Side-chain replacements in a minibinder against a DinB-like protein

The target is a DinB-like domain-containing protein from Brevibacillus.

Target sequence: MVKRLIEDYANGSEKLRRSIHGLTTEEMSFKPGPEKWSIHEIIVHICDAEIVGVQRMKKVLAEDRPLLTGYDQDAWARSLGYSQQNAERALQLFQLLREEMASVLQRVKDEEWGREGIHTEAGPLSLLQLLERYVNHVHDHLAQIERVKAAYAAR

Starting minibinder sequence: MTEEMERIVALAKAGDLEEAVLEMFRALKEGRPELVPVVMKIFEEHPNLRELSQALAEEIGPQGGEDSEEAVKTAARRVLAERKRAAS

Predicted starting complex, target first:
């Protein structure tokens, strides 16, 4: 079960690349509503969320019950200029982060999957729960990307 | 144990689990790492509070910053109501 979860995690970049393959700059930049992200912004967000996620999982493995702070993802999208960032470079970084983290996870001992940190808005989360959440995060955003594509087609 | 943590324990013992978990999250958001061992001990000693926290994590999603405090309160009330019905 864990081996399949790590494989699903590692495959996230390929799924994202397929999801955006062949999209024009116009479609990538399309915002489906005034407070909604474009596909371009979603890709940059996924990379930043992965930076946070890799840090969280490494802390849980290396530290005794670390604090895992939340962050304001909309403030990051605005303040860091997501629409102006290079989405392809973000996706390359996301791929490397997941490849490196998957290598670390492959060496995690069975008893270590229960190690926990304390999330400021979710309470205790085990390493296994963190991995599950980051796998689901990509799946949720893949569905979001499909909704933006549909909105673009219907415009 | 600080006065904040003593209040959280008192709320949990009284069955005021919604307020106990909200007070705990408010304290954690202040970013004081020294509170973590105390919070973990509270969760160990009060399994019903830990269970509520886990159910909220499933309800709210992975990023924590996506929902307002009002959305967290609404989810907590719904989870607690569902647990009371299941227990009857």
């Amino acid at each position: 079960m864990v081996k399949r979860l790590i494989e699903d995690y590692a495959n996230g970049s390929e799924k994202l690349r397929r999801s955006i393959h062949g999209l024009t700059t116009e479609e990538m930049s399309f915002k489906p509503g005034p407070e909604k992200w474009s596909i371009h912004e979603i890709i940059v967000h996924i990379c930043d969320a992965e930076i946070v996620g890799v840090q969280r999982m490494k802390k849980v493995l290396a530290e005794d019950r670390p604090l895992l702070t939340g962050y304001d993802q909309d403030a990051w999208a605005r303040s860091l200029g997501y629409s102006q960032q290079n989405a392809e470079r973000a996706l390359q970084l996301f791929q490397l982060l997941r490849e490196e983290m998957a290598s670390v996870l492959q060496r995690v001992k069975d008893e270590e999957w229960g190690r926990e940190g304390i999330h400021t808005e979710a309470g205790p989360l085990s390493l296994l729960q963190l991995l599950e959440r980051y796998v689901n995060h990509v799946h949720d955003h893949l569905a979001q990307i499909e909704r933006v594509k549909a909105a673009y087609a219907a415009r | 144990m600080t006065e904040e943590m003593e209040r959280i324990v008192a709320l949990a013992k009284a069955g005021d689990l919604e307020e106990a978990v909200l007070e705990m999250f408010r304290a954690l958001k202040e970013g004081r790492p020294e509170l973590v061992p105390v919070v973990m001990k509270i969760f160990e000693e009060h399994p019903n509070l830990r269970e509520l926290s886990q159910a909220l994590a499933e309800e709210i999603g992975p990023q924590g910053g996506e929902d307002s405090e009002e959305a967290v309160k609404t989810a907590a009330r719904r989870v607690l109501a569902e647990r009371k019905r299941a227990a009857s």

All structures and binding effects described here come from computation, not from measurement.

The first step applies L28M/R32Y/R50Y/Q63E to the starting binder, the initial template. L28 rests on target L67, I118 and T120, R32 grazes target L67, R50 forms a salt bridge with target E116, and Q63 hydrogen-bonds to target Y71. Predicted binding strength for this variant is lower than for the template. No reliable pose emerges, so loss of the salt bridge is only one possible cause.

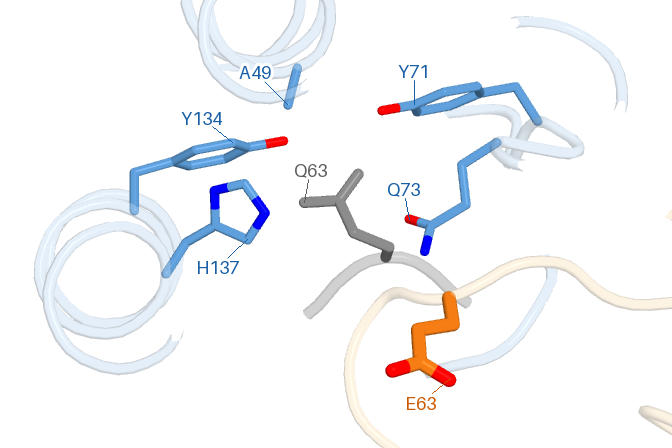
Q63E overlaid on the template's pose near target Y71, Q73 and H137, with the old side chain gray, the new one orange and target residues blue. Dashes in these pictures mark polar contacts in a single prediction; the text follows the consensus of the predictions, so the two can differ.

Step two makes M40F/Q63E. M40 lies against target R65, E116, I118 and P124, and Q63 against target Y71 and H137. The variant is expected to bind about as strongly as the template, which is retained. F40 covers the same patch as methionine, which may explain the tolerance, while E63 touches target Y71 and Q73 without the former hydrogen bond.

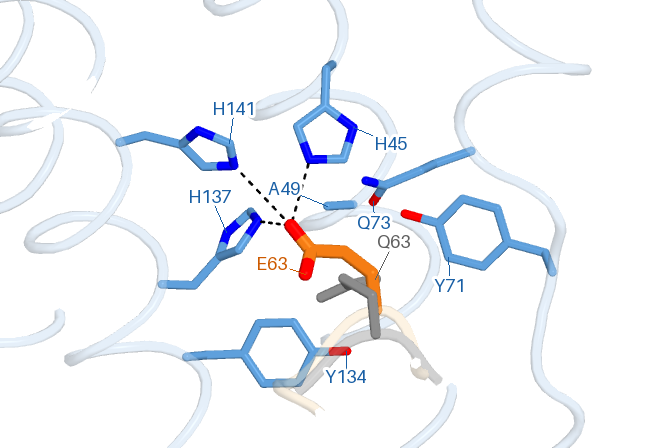
Q63E among target H45, Y71, Q73, H137 and H141.

Step three makes F25V/L28I/G31V/F43S. F25 covers target T120 to A122, L28 sits on target L67, I118 and T120, G31 skims target L67, and F43 meets target P124. Under these replacements, modelled binding is worse. The binder cannot be placed with confidence; removing two aromatic rings plausibly strips away nonpolar packing.

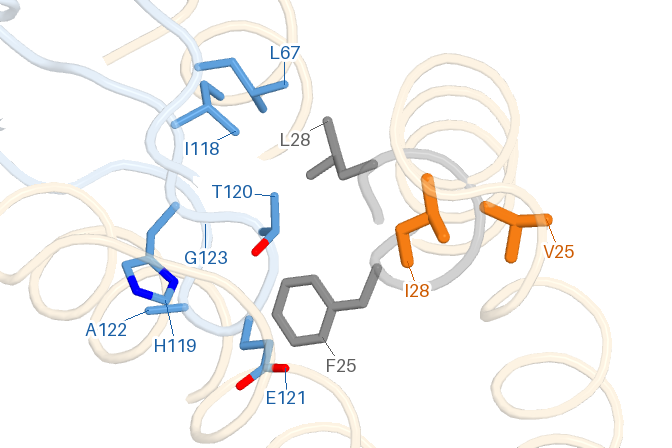
F25V and L28I overlaid on the template's pose beside target L67 and I118 to G123.

Step four makes M40E/R50K/G61N/P62R. M40 and R50 both reach target E116 and P124, the G61 backbone hydrogen-bonds to target R133, and P62 leans on target R133 and H137. Computed binding strength falls below the template's. The pose is uncertain, but charge repulsion could contribute, since E40 would approach target E116 and R62 target R133.

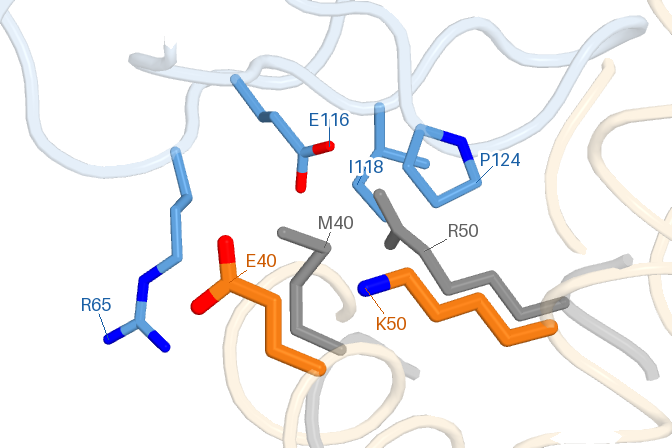
M40E and R50K overlaid on the template's pose near target R65, E116, I118 and P124.

Step five makes V39I/Q63A, where V39 touches target I118 and Q63 contacts target Y71 and H137. The variant is predicted to bind about as strongly, and the template stands. I39 keeps its partner, whereas A63 makes little contact. A new backbone hydrogen bond between binder E66 and target Y71 may compensate, or the glutamine may simply contribute little.

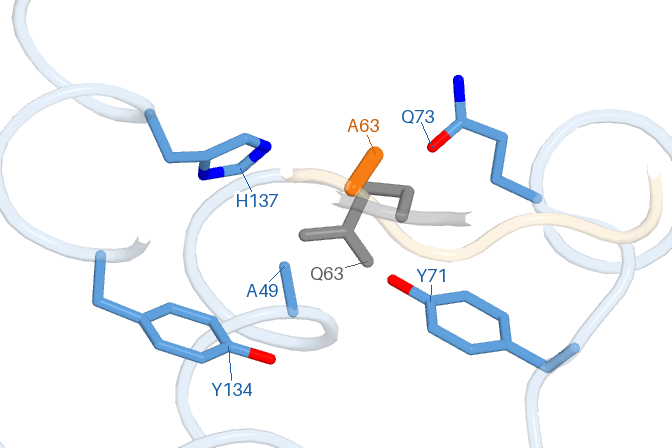
Q63A beside target Y71, Q73 and H137.

Step six makes F25L/F43I/P62N/G64Y. The phenylalanines cover target T120 to A122 and P124, P62 meets target R133 and H137, and G64 brushes target H119 and E121. With these changes, predicted binding is worse. No dependable arrangement is found. Lost aromatic surface is a possible cause, as is a loop reshaped by losing a rigid proline and a flexible glycine.

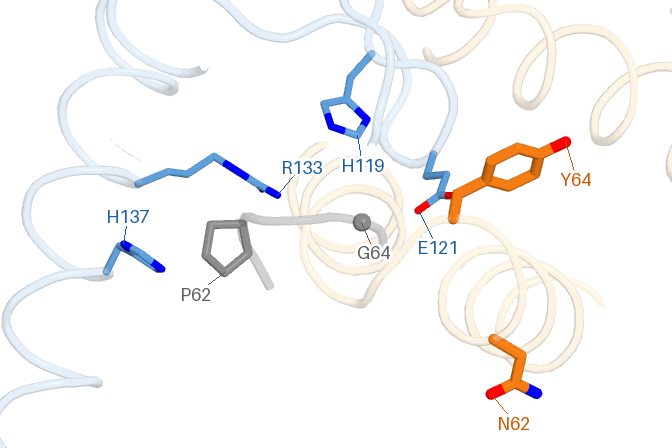
P62N and G64Y overlaid on the template's pose near target H119, E121, R133 and H137.

Step seven makes R50E/P62F. R50 pairs with target E116, and P62 lies on target R133 and H137. Binding strength in the model seems lower than for the template. The new contacts are unresolved, although reversing the charge at binder position 50 would be expected to turn attraction into repulsion.

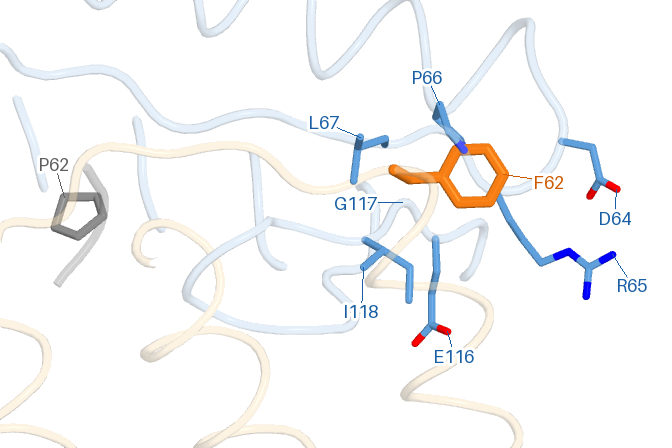
P62F overlaid on the template's pose, with target R65, L67, E116 and I118 drawn.

Step eight makes F43Y/E44I/R50Y/P62K. F43 and R50 share target P124, R50 also bridges to target E116, E44 has no steady partner, and P62 adjoins target R133 and H137. The variant is expected to bind less strongly. It has no trustworthy pose, so a missing salt bridge and a lysine near target R133 remain conjectural explanations.

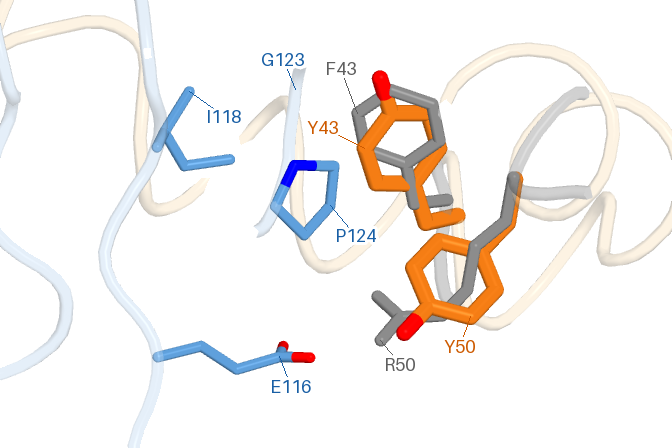
R50Y and F43Y overlaid on the template's pose near target E116, I118 and P124.

Step nine makes V21L/P33K/M40F/Q63E. V21 and P33 have no steady target contact, M40 covers the patch around target I118, and Q63 touches target Y71 and H137. Under these replacements, predicted binding is far better, and the variant becomes the template. F40 keeps methionine's partners, while E63 settles against target H45, A49, Y71 and H137 and hydrogen-bonds to the last, a pairing that suits a carboxylate. Binder F25 also reaches target G123. Since M40F/Q63E alone is neutral in step two, L21, K33 or both appear to matter, alone or together with that pair. Neither holds a target contact, so an effect on the binder's own fold is plausible but unproven.

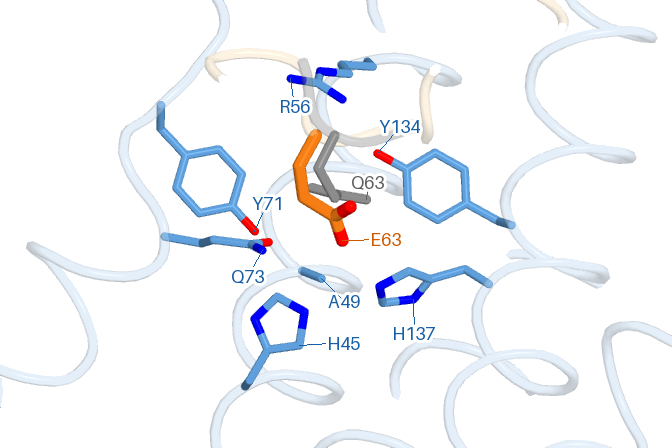
Q63E among target H45, A49, Y71 and H137.

Step ten makes L56V/I60Q in the binder's fourth helix. L56 grazes target E121 and A122, while I60 rests on target A122 and bonds through its backbone to target R133. Predicted binding strength is higher than for the template, and both replacements are carried forward. V56 has no steady partner, but Q60 hydrogen-bonds to the backbone of target E121. Binder P62 gains target N136, and binder E63 gains hydrogen bonds to target H45 and H141. The pair may seat the adjoining loop more snugly against the histidines, though their separate shares are unknown.

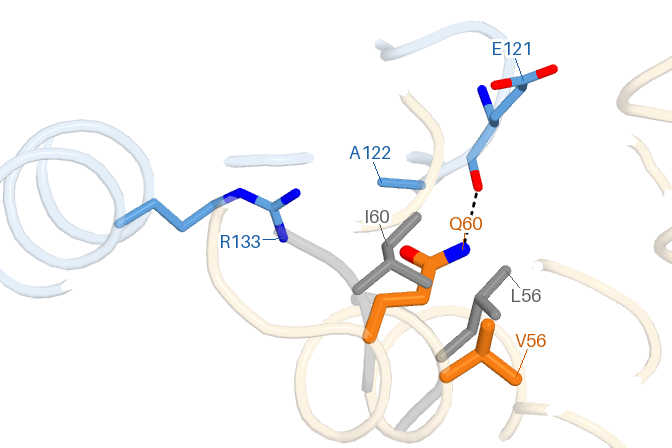
I60Q and L56V beside target E121, A122 and R133.

Step eleven makes N48D/E82R, at two helical positions without steady target contacts. The variant is computed to bind about as strongly and is not adopted. Neither new side chain engages the target, which probably explains why the altered charges matter so little.

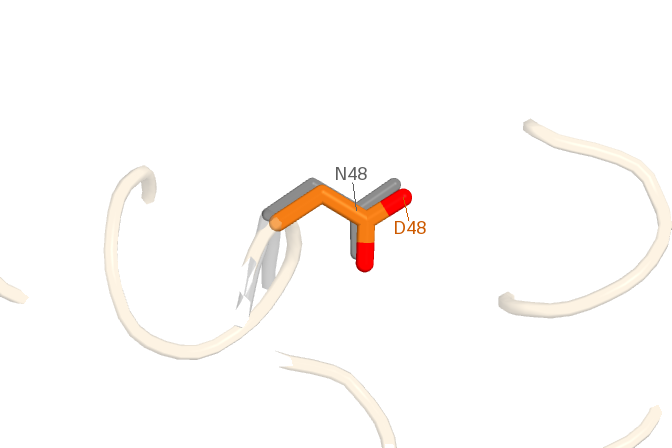
N48D, with no target residue near enough to draw.

Step twelve makes V39A/E66K. V39 touches target I118, while E66 forms a salt bridge with target R56, bonds to the backbone of target Y71 and lies against target Q73. Under V39A/E66K, modelled binding is essentially unaffected, and the template stays. A39 only skims target I118, and K66 target D74. New contacts may offset these losses, including a salt bridge from binder E44 to target R65 and a hydrogen bond from binder S53 to the backbone of target A122.

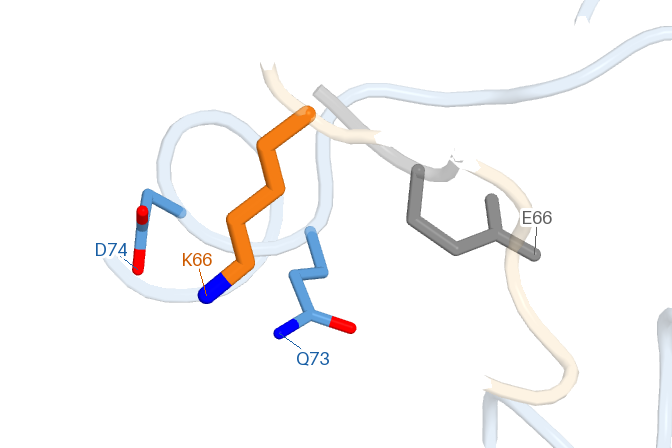
E66K near target Q73 and D74, with the template overlaid on the new pose.

Step thirteen makes V36T/R50Q/E63N/E69G. V36 covers target R65, L67 and I118, R50 pairs with target E116, E63 hydrogen-bonds to target H45, Q73, H137 and H141, and E69 brushes target E121. Computed binding strength seems lower than for the template. T36 loses target R65, Q50 disengages, and N63 keeps only the bond to target H137. The lost salt bridge and a shorter, neutral side chain facing the histidines are both likely contributors.

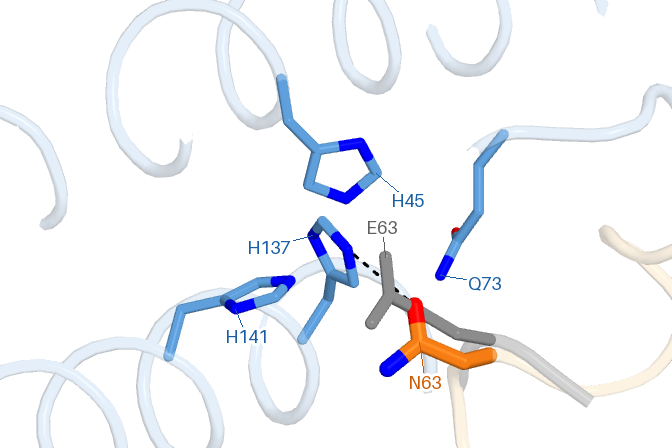
E63N among target H45, Q73, H137 and H141.

Step fourteen makes S53M/E66P. S53 lightly touches target A122 to P124, and E66 engages target R56, Y71 and Q73. The variant is predicted to bind far less strongly. M53 presses on target A122 and G123, while binder F25 loses both of these and target T120; P66 merely grazes target E121. Methionine may crowd out the phenylalanine, and proline may distort the loop.

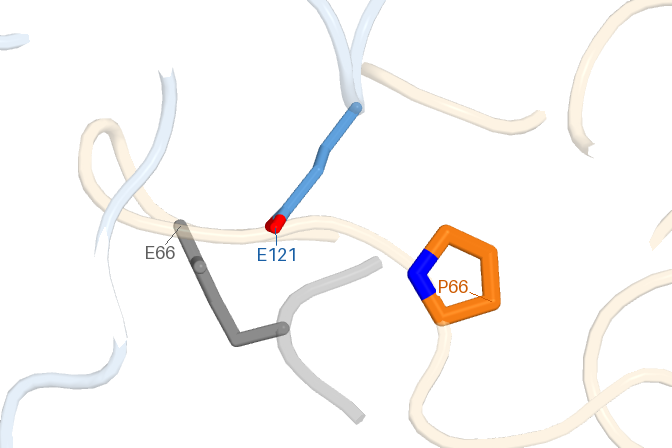
E66P near target E121, with the template overlaid on the new pose.

Step fifteen makes E66K/A75G. E66 again starts against target R56, Y71 and Q73, while A75, in the fifth helix, has no steady partner. With this pair, predicted binding is worse. K66 scarcely reaches the target, and binder E63 loses target H141 while gaining target A49 and Y71. Because E66K is tolerated in step twelve, the cause may be a helix loosened by glycine or the absence of that step's compensating contacts.

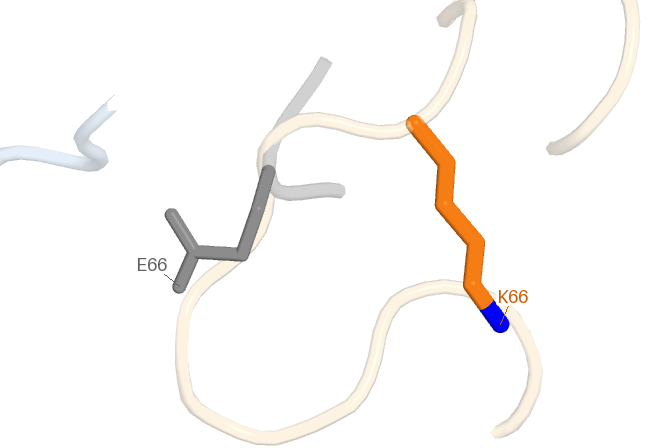
E66K with the template overlaid on the new pose and no target residue near enough to draw.

Step sixteen makes L28Q/G31L/G65L/D67Q. L28 rests on target L67, I118 and T120, the glycines make only glancing contacts, and D67 lies by the like-charged target D72 while its backbone bonds to target E121. Modelled binding strength is far lower than for the template. No reliable pose results. A polar amide would suit the nonpolar patch poorly, and leucines may not fit where the loops use glycine.

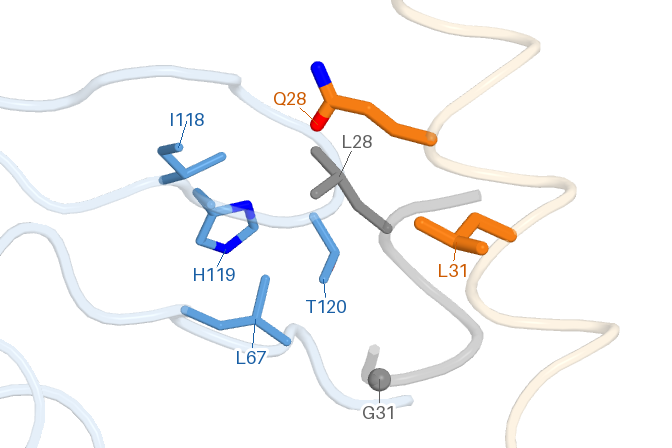
L28Q and G31L beside target L67, I118, H119 and T120.

Step seventeen makes F40N/E63Y. F40 spans target R65, E116, I118 and P124, and E63 bonds to target Q73 and the histidine cluster. The variant is expected to bind much less strongly. N40 retains only target I118, which binder V36 and V39 both lose, and Y63 moves to another site including target R56, H119 and Y134. Both the helical packing and the polar network appear to suffer.

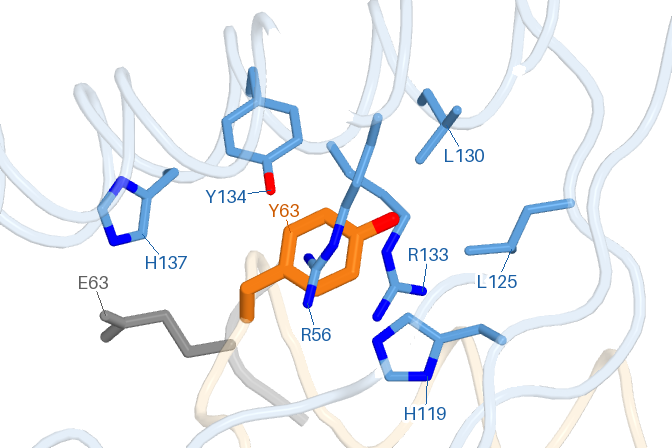
E63Y among target R56, H119, L125, L130, R133 and Y134.

Step eighteen makes R50I/E63Q. R50 contacts target E116 and P124, and E63 bonds to target H45, Q73, H137 and H141. Under R50I/E63Q, computed binding is far worse. I50 has no steady partner, Q63 makes only faint contacts, and binder E66 loses its salt bridge to target R56. Glutamine is about the size of glutamate, which suggests that charge matters at position 63, although the loss of R50 prevents a clean attribution.

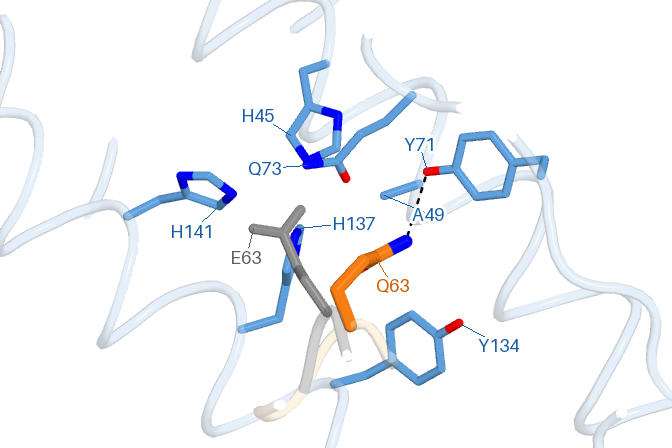
E63Q among target H45, Y71, Q73, H137 and H141.

The best design overall is that of step ten, which carries V21L/P33K/M40F/L56V/I60Q/Q63E and is predicted, with a confident interface, to bind far better than the starting binder.

Final sequence: MTEEMERIVALAKAGDLEEALLEMFRALKEGRKELVPVVFKIFEEHPNLRELSQAVAEEQGPEGGEDSEEAVKTAARRVLAERKRAAS

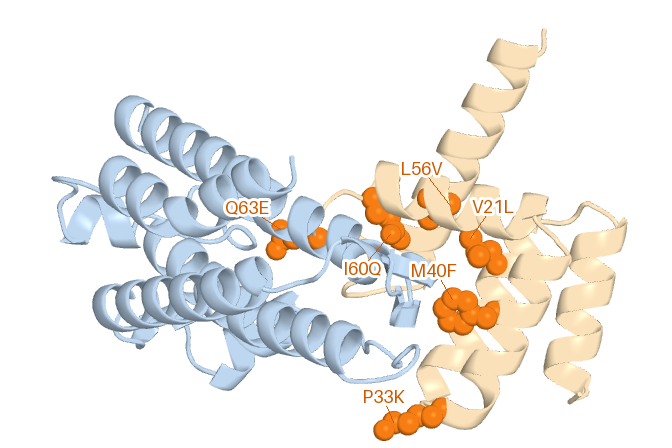
The final complex, with the target pale blue, the binder pale orange and side chains that differ from the start as orange spheres.

The predictions favor a binder that covers target L67 and the stretch from I118 to P124 with nonpolar side chains: aromatic F25 and F43, aliphatic L28 and V36, and phenylalanine or methionine at position 40. Basic residues flank this patch, binder K29 pairing with target E121 and binder R50 with target E116. Every variant lacking R50 is predicted to bind less well, although none changes it alone. Toward target H45, H137 and H141, the predictions favor glutamate at binder position 63, on a loop that keeps G61 and P62 against target R133 and follows a hydrogen-bonding Q60. L21, K33 and V56 accompany the gains without steady target contacts.

Binder positions 39, 48 and 82 appear tolerant, and position 66 is tolerant only in some settings. With the caution that all replacements come in groups, the predictions argue against small or polar residues at the main packing positions, bulk at position 53, replacing the loop's proline and glycines, and giving up the positive charge at position 50 or the negative charge at position 63.